The target is a bacterial phage tail sheath family protein, possibly a single domain of it.

Target sequence: MRSGIDPSPSKSFMPMPPVEFVDTEQFLTFLKRAIDEDTQWVVFEPNNEVLWERVKDKIHSFLRAQWRASHLKGLTEDEAFTIVCDRSSMTQDDILNGRLICEIGVAPVRPAEFVIFRLLQNTADAQV

Starting nanobody, numbered sequentially along its chain: QVQLVESGGGLVRPGGSLRLSCAASGSIFRIYLMGWYRQAPGKQRELVARIIIDGSTSYADSVKGRFTISRDNAKNAVYLQMNSLKPEDTAVYYCNAIVFSPRGRHYWGQGTQVTVSS

Predicted structure:
């Protein structure tokens, strides 16, 4: 992990071993929390395509910053992350019940494996 | 750009089997998801099966237990084994791929016809 993020190296690990492990689990936890916090405003919005684009814009800006800080692997953004937030990630039932679902893939610097996680947020449609 | 080429469609009697294939080519960086959709005349295109890069699969309820999706990551190919075919499976079947890109770019094949009839 590089500076410019606060990747807490606080999860149980030895920082400088003969094996170069970066604590990828702590970094992924940081990403999940940051994205979840940065998208809380979704609760006030109707669950529609306009919202999905705004959510993708927000997540895109955040992940681009992580990539520019060398916390994601890739010569281009195309290799570093992907964000899917449309009818391929959500059913019609999800949409009507105010469940906004994004599938987010990232390529952490270590290990060199692509990791996928889901963001779930409730929209205004989930409230009475 | 990514091109998807489907094959394996055709005419089959009820109870028969077909195997659809789809190969991705072109400027391939890494395919996140591949899948099959179908569209019958006068109906909306619906998801049939999908397989993600981690190997996890999803199926429409109408095909569970009869259809099996698989992928060959080395060939960037996906296959749909369709068994116990019924007339209601008659449709144009489309291959879909989502590649790694910031906004998850979709690519579609031109479709292959599957017809199940006596």

All structures and binding outcomes here come from computation, and none has been measured.

What happens in trial 1, when Y32N puts asparagine in the binder's CDR1 loop?

Result: The change is predicted to be very harmful. Tyr32 rests against the target's Val84 and Ile116 and hydrogen-bonds to its Glu103. The variant cannot be placed reliably, but a small polar amide probably covers this partly hydrophobic patch poorly. The starting design remains the running best.

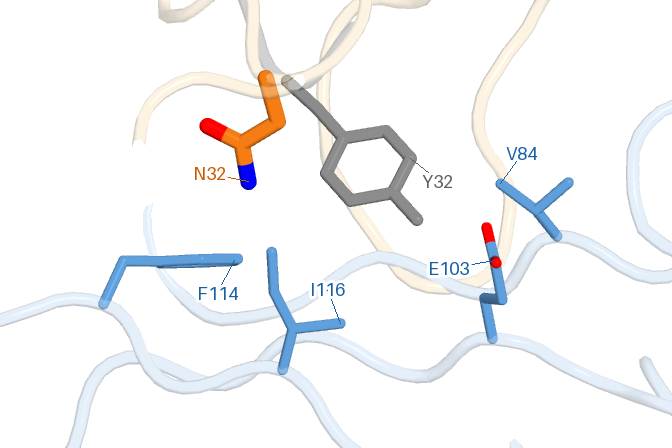
Y32N laid onto the earlier pose near Val84, Glu103 and Ile116, with the old side chain gray, the new one orange and target residues blue. Each close-up shows one of several predicted models, with close polar atoms joined by dashes; the description keeps to bonds found in a majority of the models.

How does Y32D fare in trial 2?

Result: This is also predicted to be very harmful, and the binding position is again uncertain. Aspartate removes the ring and would bring a negative charge near the target's Glu103, two likely costs.

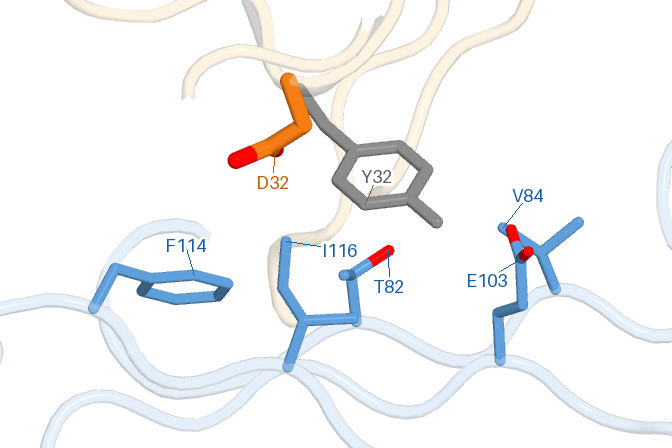
Y32D laid onto the earlier pose near the target's Val84, Glu103 and Ile116.

What comes of trial 3, which combines R50N in CDR2 with F100Y and G104A in CDR3?

Result: Together they are predicted to be very harmful. Originally, Arg50 forms a salt bridge with the target's Glu103, Phe100 lies against its Thr82 and Phe114, and Gly104 skims its residues 82 to 84. Losing the salt bridge could matter, but without a dependable structure no single change can be blamed.

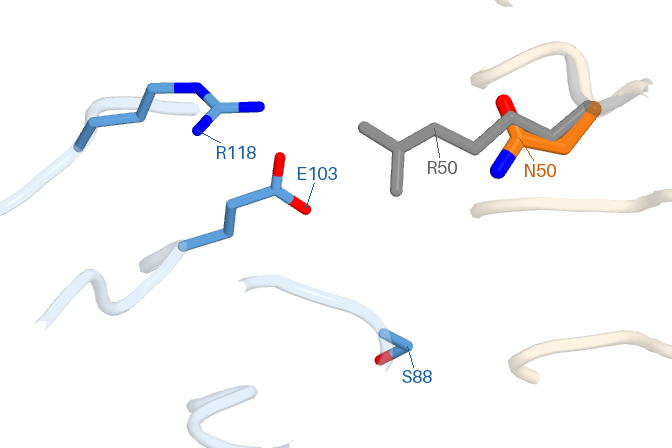
R50N laid onto the earlier pose near the target's Ser88, Glu103 and Arg118.

How do I98N, F100Y and R103H, all in CDR3, fare in trial 4?

Result: The prediction is very harmful, with no trustworthy binding position. Ile98 offers a hydrophobic surface to the target's Val84, and Arg103 forms salt bridges with its Glu53 and Asp57. Polar asparagine and mostly neutral histidine may replace these poorly. F100Y appears in both combinations, but its own effect is unknown.

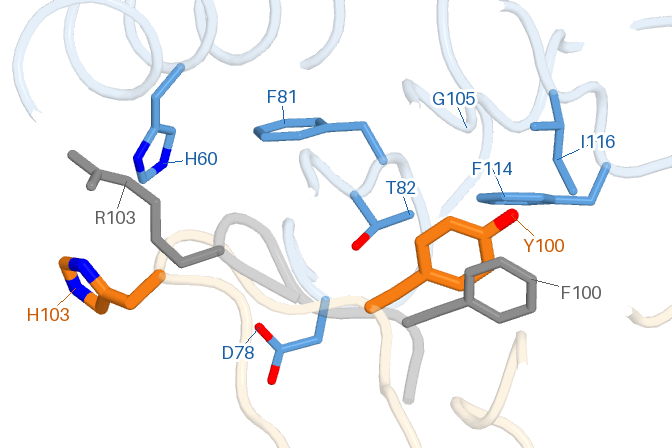
F100Y and R103H laid onto the earlier pose near the target's His60, Thr82 and Phe114.

What does Y32F do in trial 5?

Result: It is predicted to be very helpful and becomes the running best. The hydrogen bond to the target's Glu103 goes, but the ring now touches that residue, Thr82 and Phe114 as well as Val84 and Ile116. The binder's framework Tyr37 gains hydrogen bonds to the target's Arg87 and Ser88, while Arg50 loses its bond to Ser88. The ring, it seems, matters here and settles better without a hydroxyl.

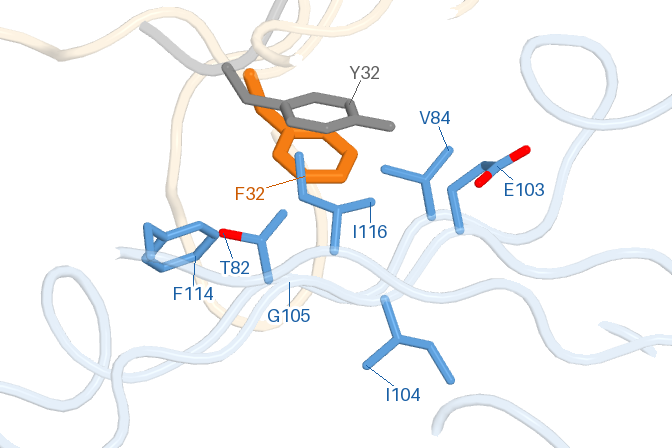
Y32F among the target's Thr82, Val84, Glu103, Phe114 and Ile116.

What follows from R103Q in trial 6?

Result: The change is predicted to be harmful. Glutamine hydrogen-bonds to the target's Asp57 and His60 but gives up the salt bridges to Glu53 and Asp57. Those charge pairs on the target's helix apparently outweigh any repulsion between arginine and the target's Lys56.

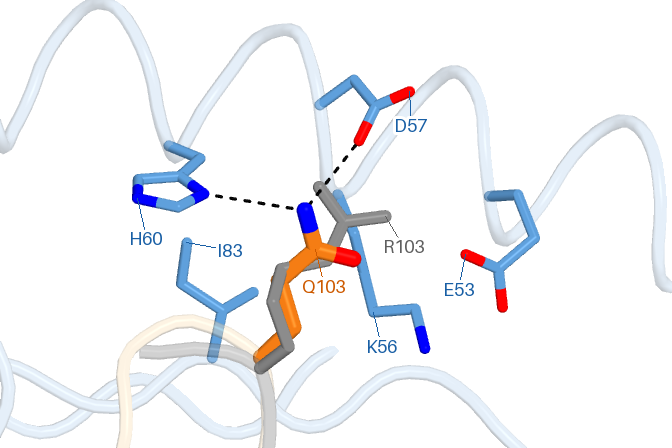
R103Q beside the target's Glu53, Lys56, Asp57 and His60.

How does R103Y fare in trial 7?

Result: Tyrosine is predicted to be very harmful. It lies against the target's Lys56 and His60 and hydrogen-bonds to Asp57, but the salt bridges vanish and the binder's Pro102 loses touch with His60. A rigid ring may add a poorer fit to the loss of charge.

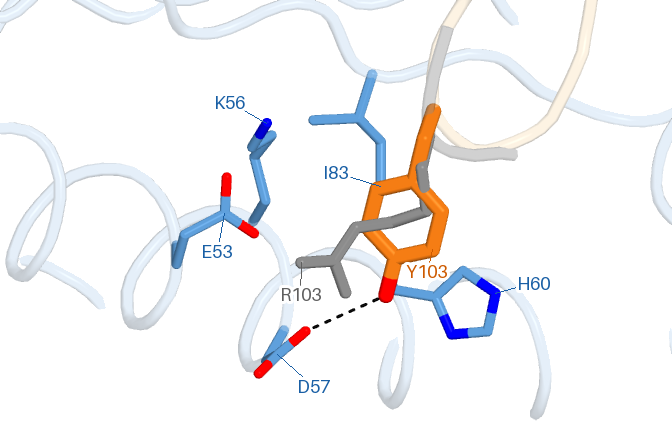
R103Y beside the target's Glu53, Lys56, Asp57 and His60.

What is the effect of F100W in trial 8?

Result: This change is predicted to be helpful and joins Y32F in the running best. Phe100 had been touching only the target's Phe114. Tryptophan also reaches residues 79 to 82, Gly105 and Val106, and hydrogen-bonds to the Glu79 backbone. Its larger ring system, with an NH donor, probably fills unused space. The binder's Phe32 loses contact with the target's Phe114, while Ile53 gains it.

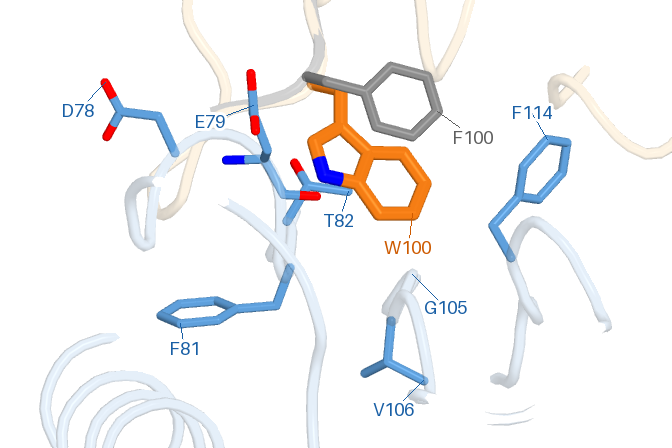
F100W among the target's Glu79, Phe81, Thr82, Val106 and Phe114.

What happens with Y59D, in CDR2, in trial 9?

Result: It is predicted to be harmless, with no clear gain, and is not kept. Tyrosine and aspartate both merely graze the target's Thr91, which likely explains the tolerance.

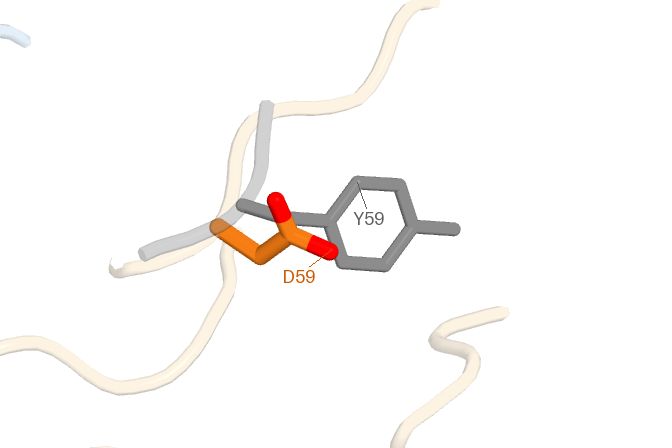
Y59D, with no target residue close enough to be drawn.

How does trial 10 turn out, with I52V and S56T in CDR2 and P102A in CDR3?

Result: The set is predicted to be helpful, and all three enter the running best. Val52 keeps isoleucine's contact with the target's Glu103 but loses Ile116. Thr56 brushes the target's Arg118, where serine had no lasting contact. Ala102 stays against the target's His60, Glu77 and Phe81, keeps the backbone bond to Ile83, and adds backbone hydrogen bonds to Asp78 and Phe81. Unlike proline, alanine has a backbone NH to donate, which may help, though the credit cannot be divided.

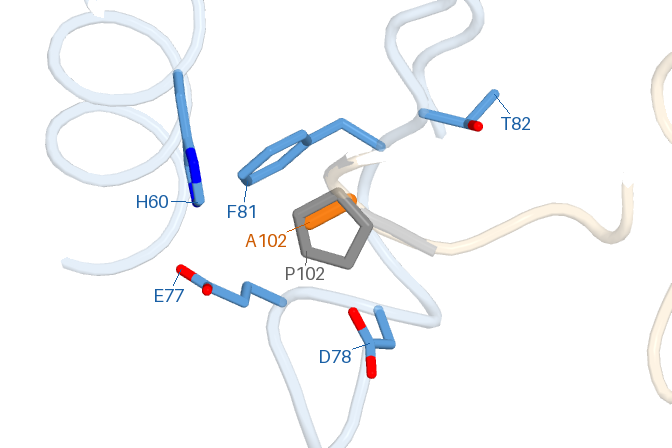
P102A beside the target's His60, Glu77, Asp78 and Phe81.

What does F32S do in trial 11?

Result: It is predicted to be very harmful. Phe32 by now covers the target's Thr82, Val84, residues 103 to 105 and Ile116, whereas serine only just reaches Thr82. As with asparagine and aspartate, a small polar residue seems unable to stand in for the ring.

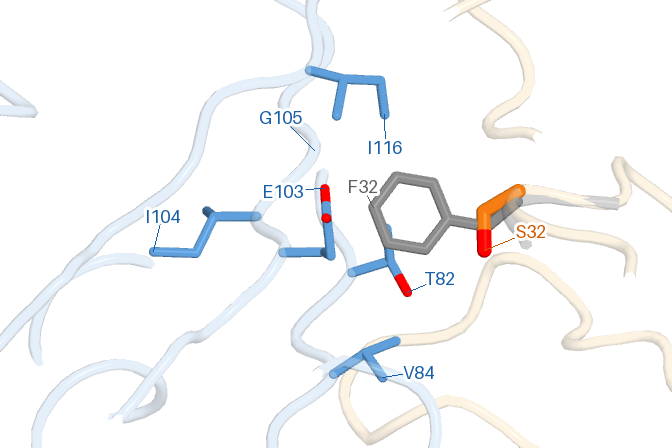
F32S near the target's Thr82, Val84, Glu103 and Ile116.

What comes of A102L in trial 12?

Result: Leucine is predicted to be very harmful. It touches the same target residues as alanine, plus Asp78, but the backbone hydrogen bonds to Phe81 and Ile83 disappear. Its bulk probably keeps the loop from pairing with the target's strand.

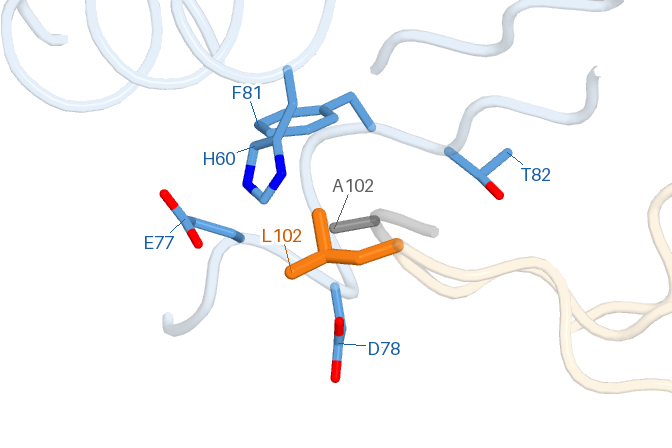
A102L beside the target's His60, Glu77, Asp78 and Phe81.

How does S101N, in CDR3, fare in trial 13?

Result: The prediction is that it is harmful. Asparagine preserves serine's contact with the target's Asp78 and backbone bond to Thr82, so its own contacts offer no explanation. However, the binder's Trp100 loses a hydrogen bond to the target's Phe81, and Ala102 loses contact with His60, suggesting that the larger side chain nudges the loop.

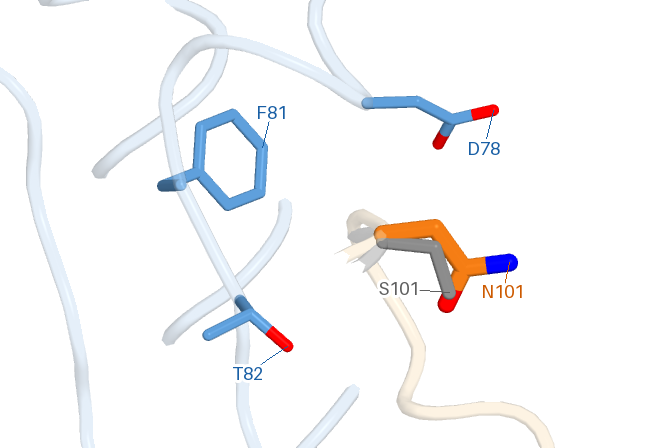
S101N beside the target's Asp78, Phe81 and Thr82.

What happens in trial 14, when R50K, S58E and A102G come together?

Result: The combination is predicted to be harmful. Lys50 retains the salt bridge to the target's Glu103. In CDR2, Glu58 replaces a serine that hardly reaches the target, pairing with its Arg118 but also approaching its like-charged Glu103. Gly102 keeps the backbone bonds yet loses alanine's contacts with the target's His60, Glu77 and Phe81. The binder's Tyr37 also loses its bonds to the target's backbone. Any of these losses, or the repulsion, could contribute.

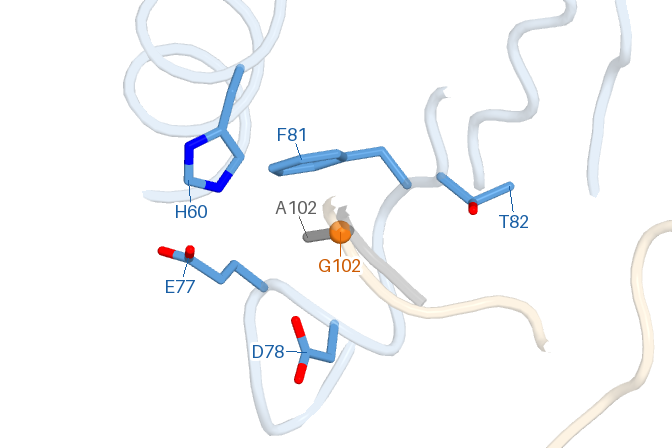
A102G beside the target's His60, Glu77 and Phe81.

What is the effect of G104L in trial 15?

Result: It is predicted to be very harmful, and the complex cannot be modelled with confidence. Gly104 passes lightly over the target's Thr82 and Ile83. There may be no room for a side chain, or the loop may need glycine's flexibility. Either would fit the earlier combination containing G104A.

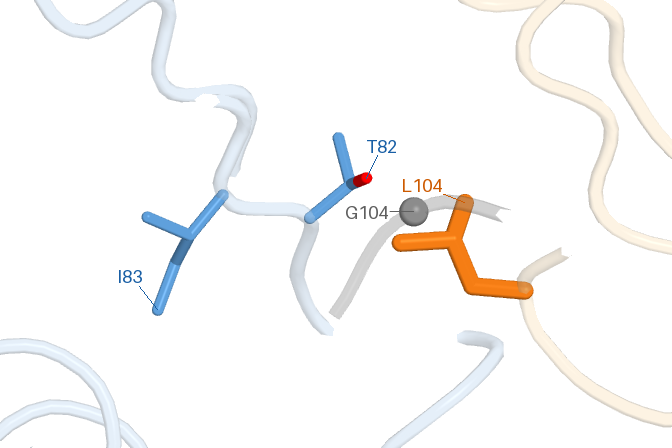
G104L laid onto the earlier pose near the target's Thr82 and Ile83.

How does S58V fare in trial 16?

Result: Valine is predicted to be harmless but no improvement, so the running best keeps serine. Both have only glancing contact with the target's Thr91, so this neutral swap probably has little to disturb.

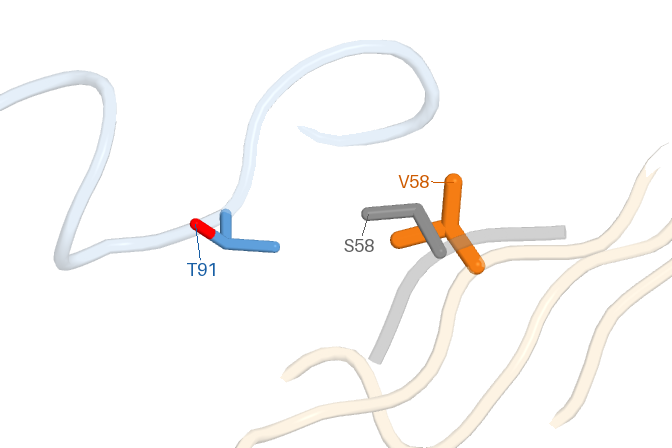
S58V near the target's Thr91.

What comes of trial 17, which joins F29K in CDR1 with S101L and A102T?

Result: These changes are predicted to be harmful as a group. Lys29 turns phenylalanine's contact with the target's Glu79 into a salt bridge, and Leu101 keeps serine's contacts. Thr102 adds a hydrogen bond to the target's Asp78 but loses the backbone bond to Phe81, while the binder's Trp100 loses its hold on Glu79. Crowding in CDR3 is plausible, though no change is isolated.

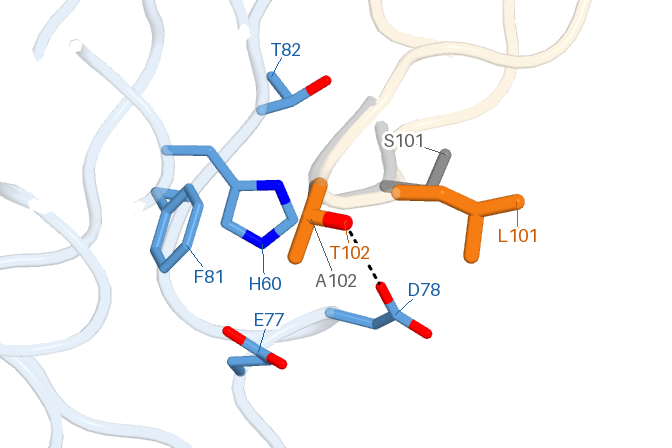
A102T and S101L beside the target's His60, Glu77, Asp78, Phe81 and Thr82.

The best design overall is that of trial 10. It carries Y32F, I52V, S56T, F100W and P102A, has a confidently modelled interface, and is predicted to bind far better than the start.

Final sequence: QVQLVESGGGLVRPGGSLRLSCAASGSIFRIFLMGWYRQAPGKQRELVARIVIDGTTSYADSVKGRFTISRDNAKNAVYLQMNSLKPEDTAVYYCNAIVWSARGRHYWGQGTQVTVSS

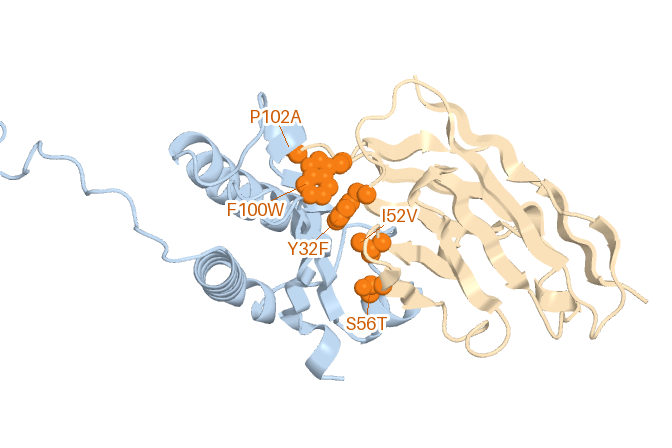
The whole final complex, with the target pale blue, the binder pale orange and side chains that differ from the start as orange spheres.

For this target, the predictions favor two aromatic anchors on the binder: phenylalanine at 32, over the target's Val84 and Ile116, and tryptophan at 100, between its Glu79 and Phe114. They favor a compact CDR3 whose backbone bonds to the target's residues 81 to 83, with Ser101, Ala102 and Gly104, and arginine at 103 to meet the target's Glu53 and Asp57. The binder's Arg50, paired with the target's Glu103, and Ile98, against Val84, look worth keeping, though neither was changed alone. Binder positions 58 and 59 tolerate the single changes tried.

The predictions argue against small polar residues at binder position 32, uncharged ones at 103, and added bulk at 101, 102 or 104. They also suggest that a new salt bridge is no assurance of gain when existing packing and backbone bonds are lost along with it.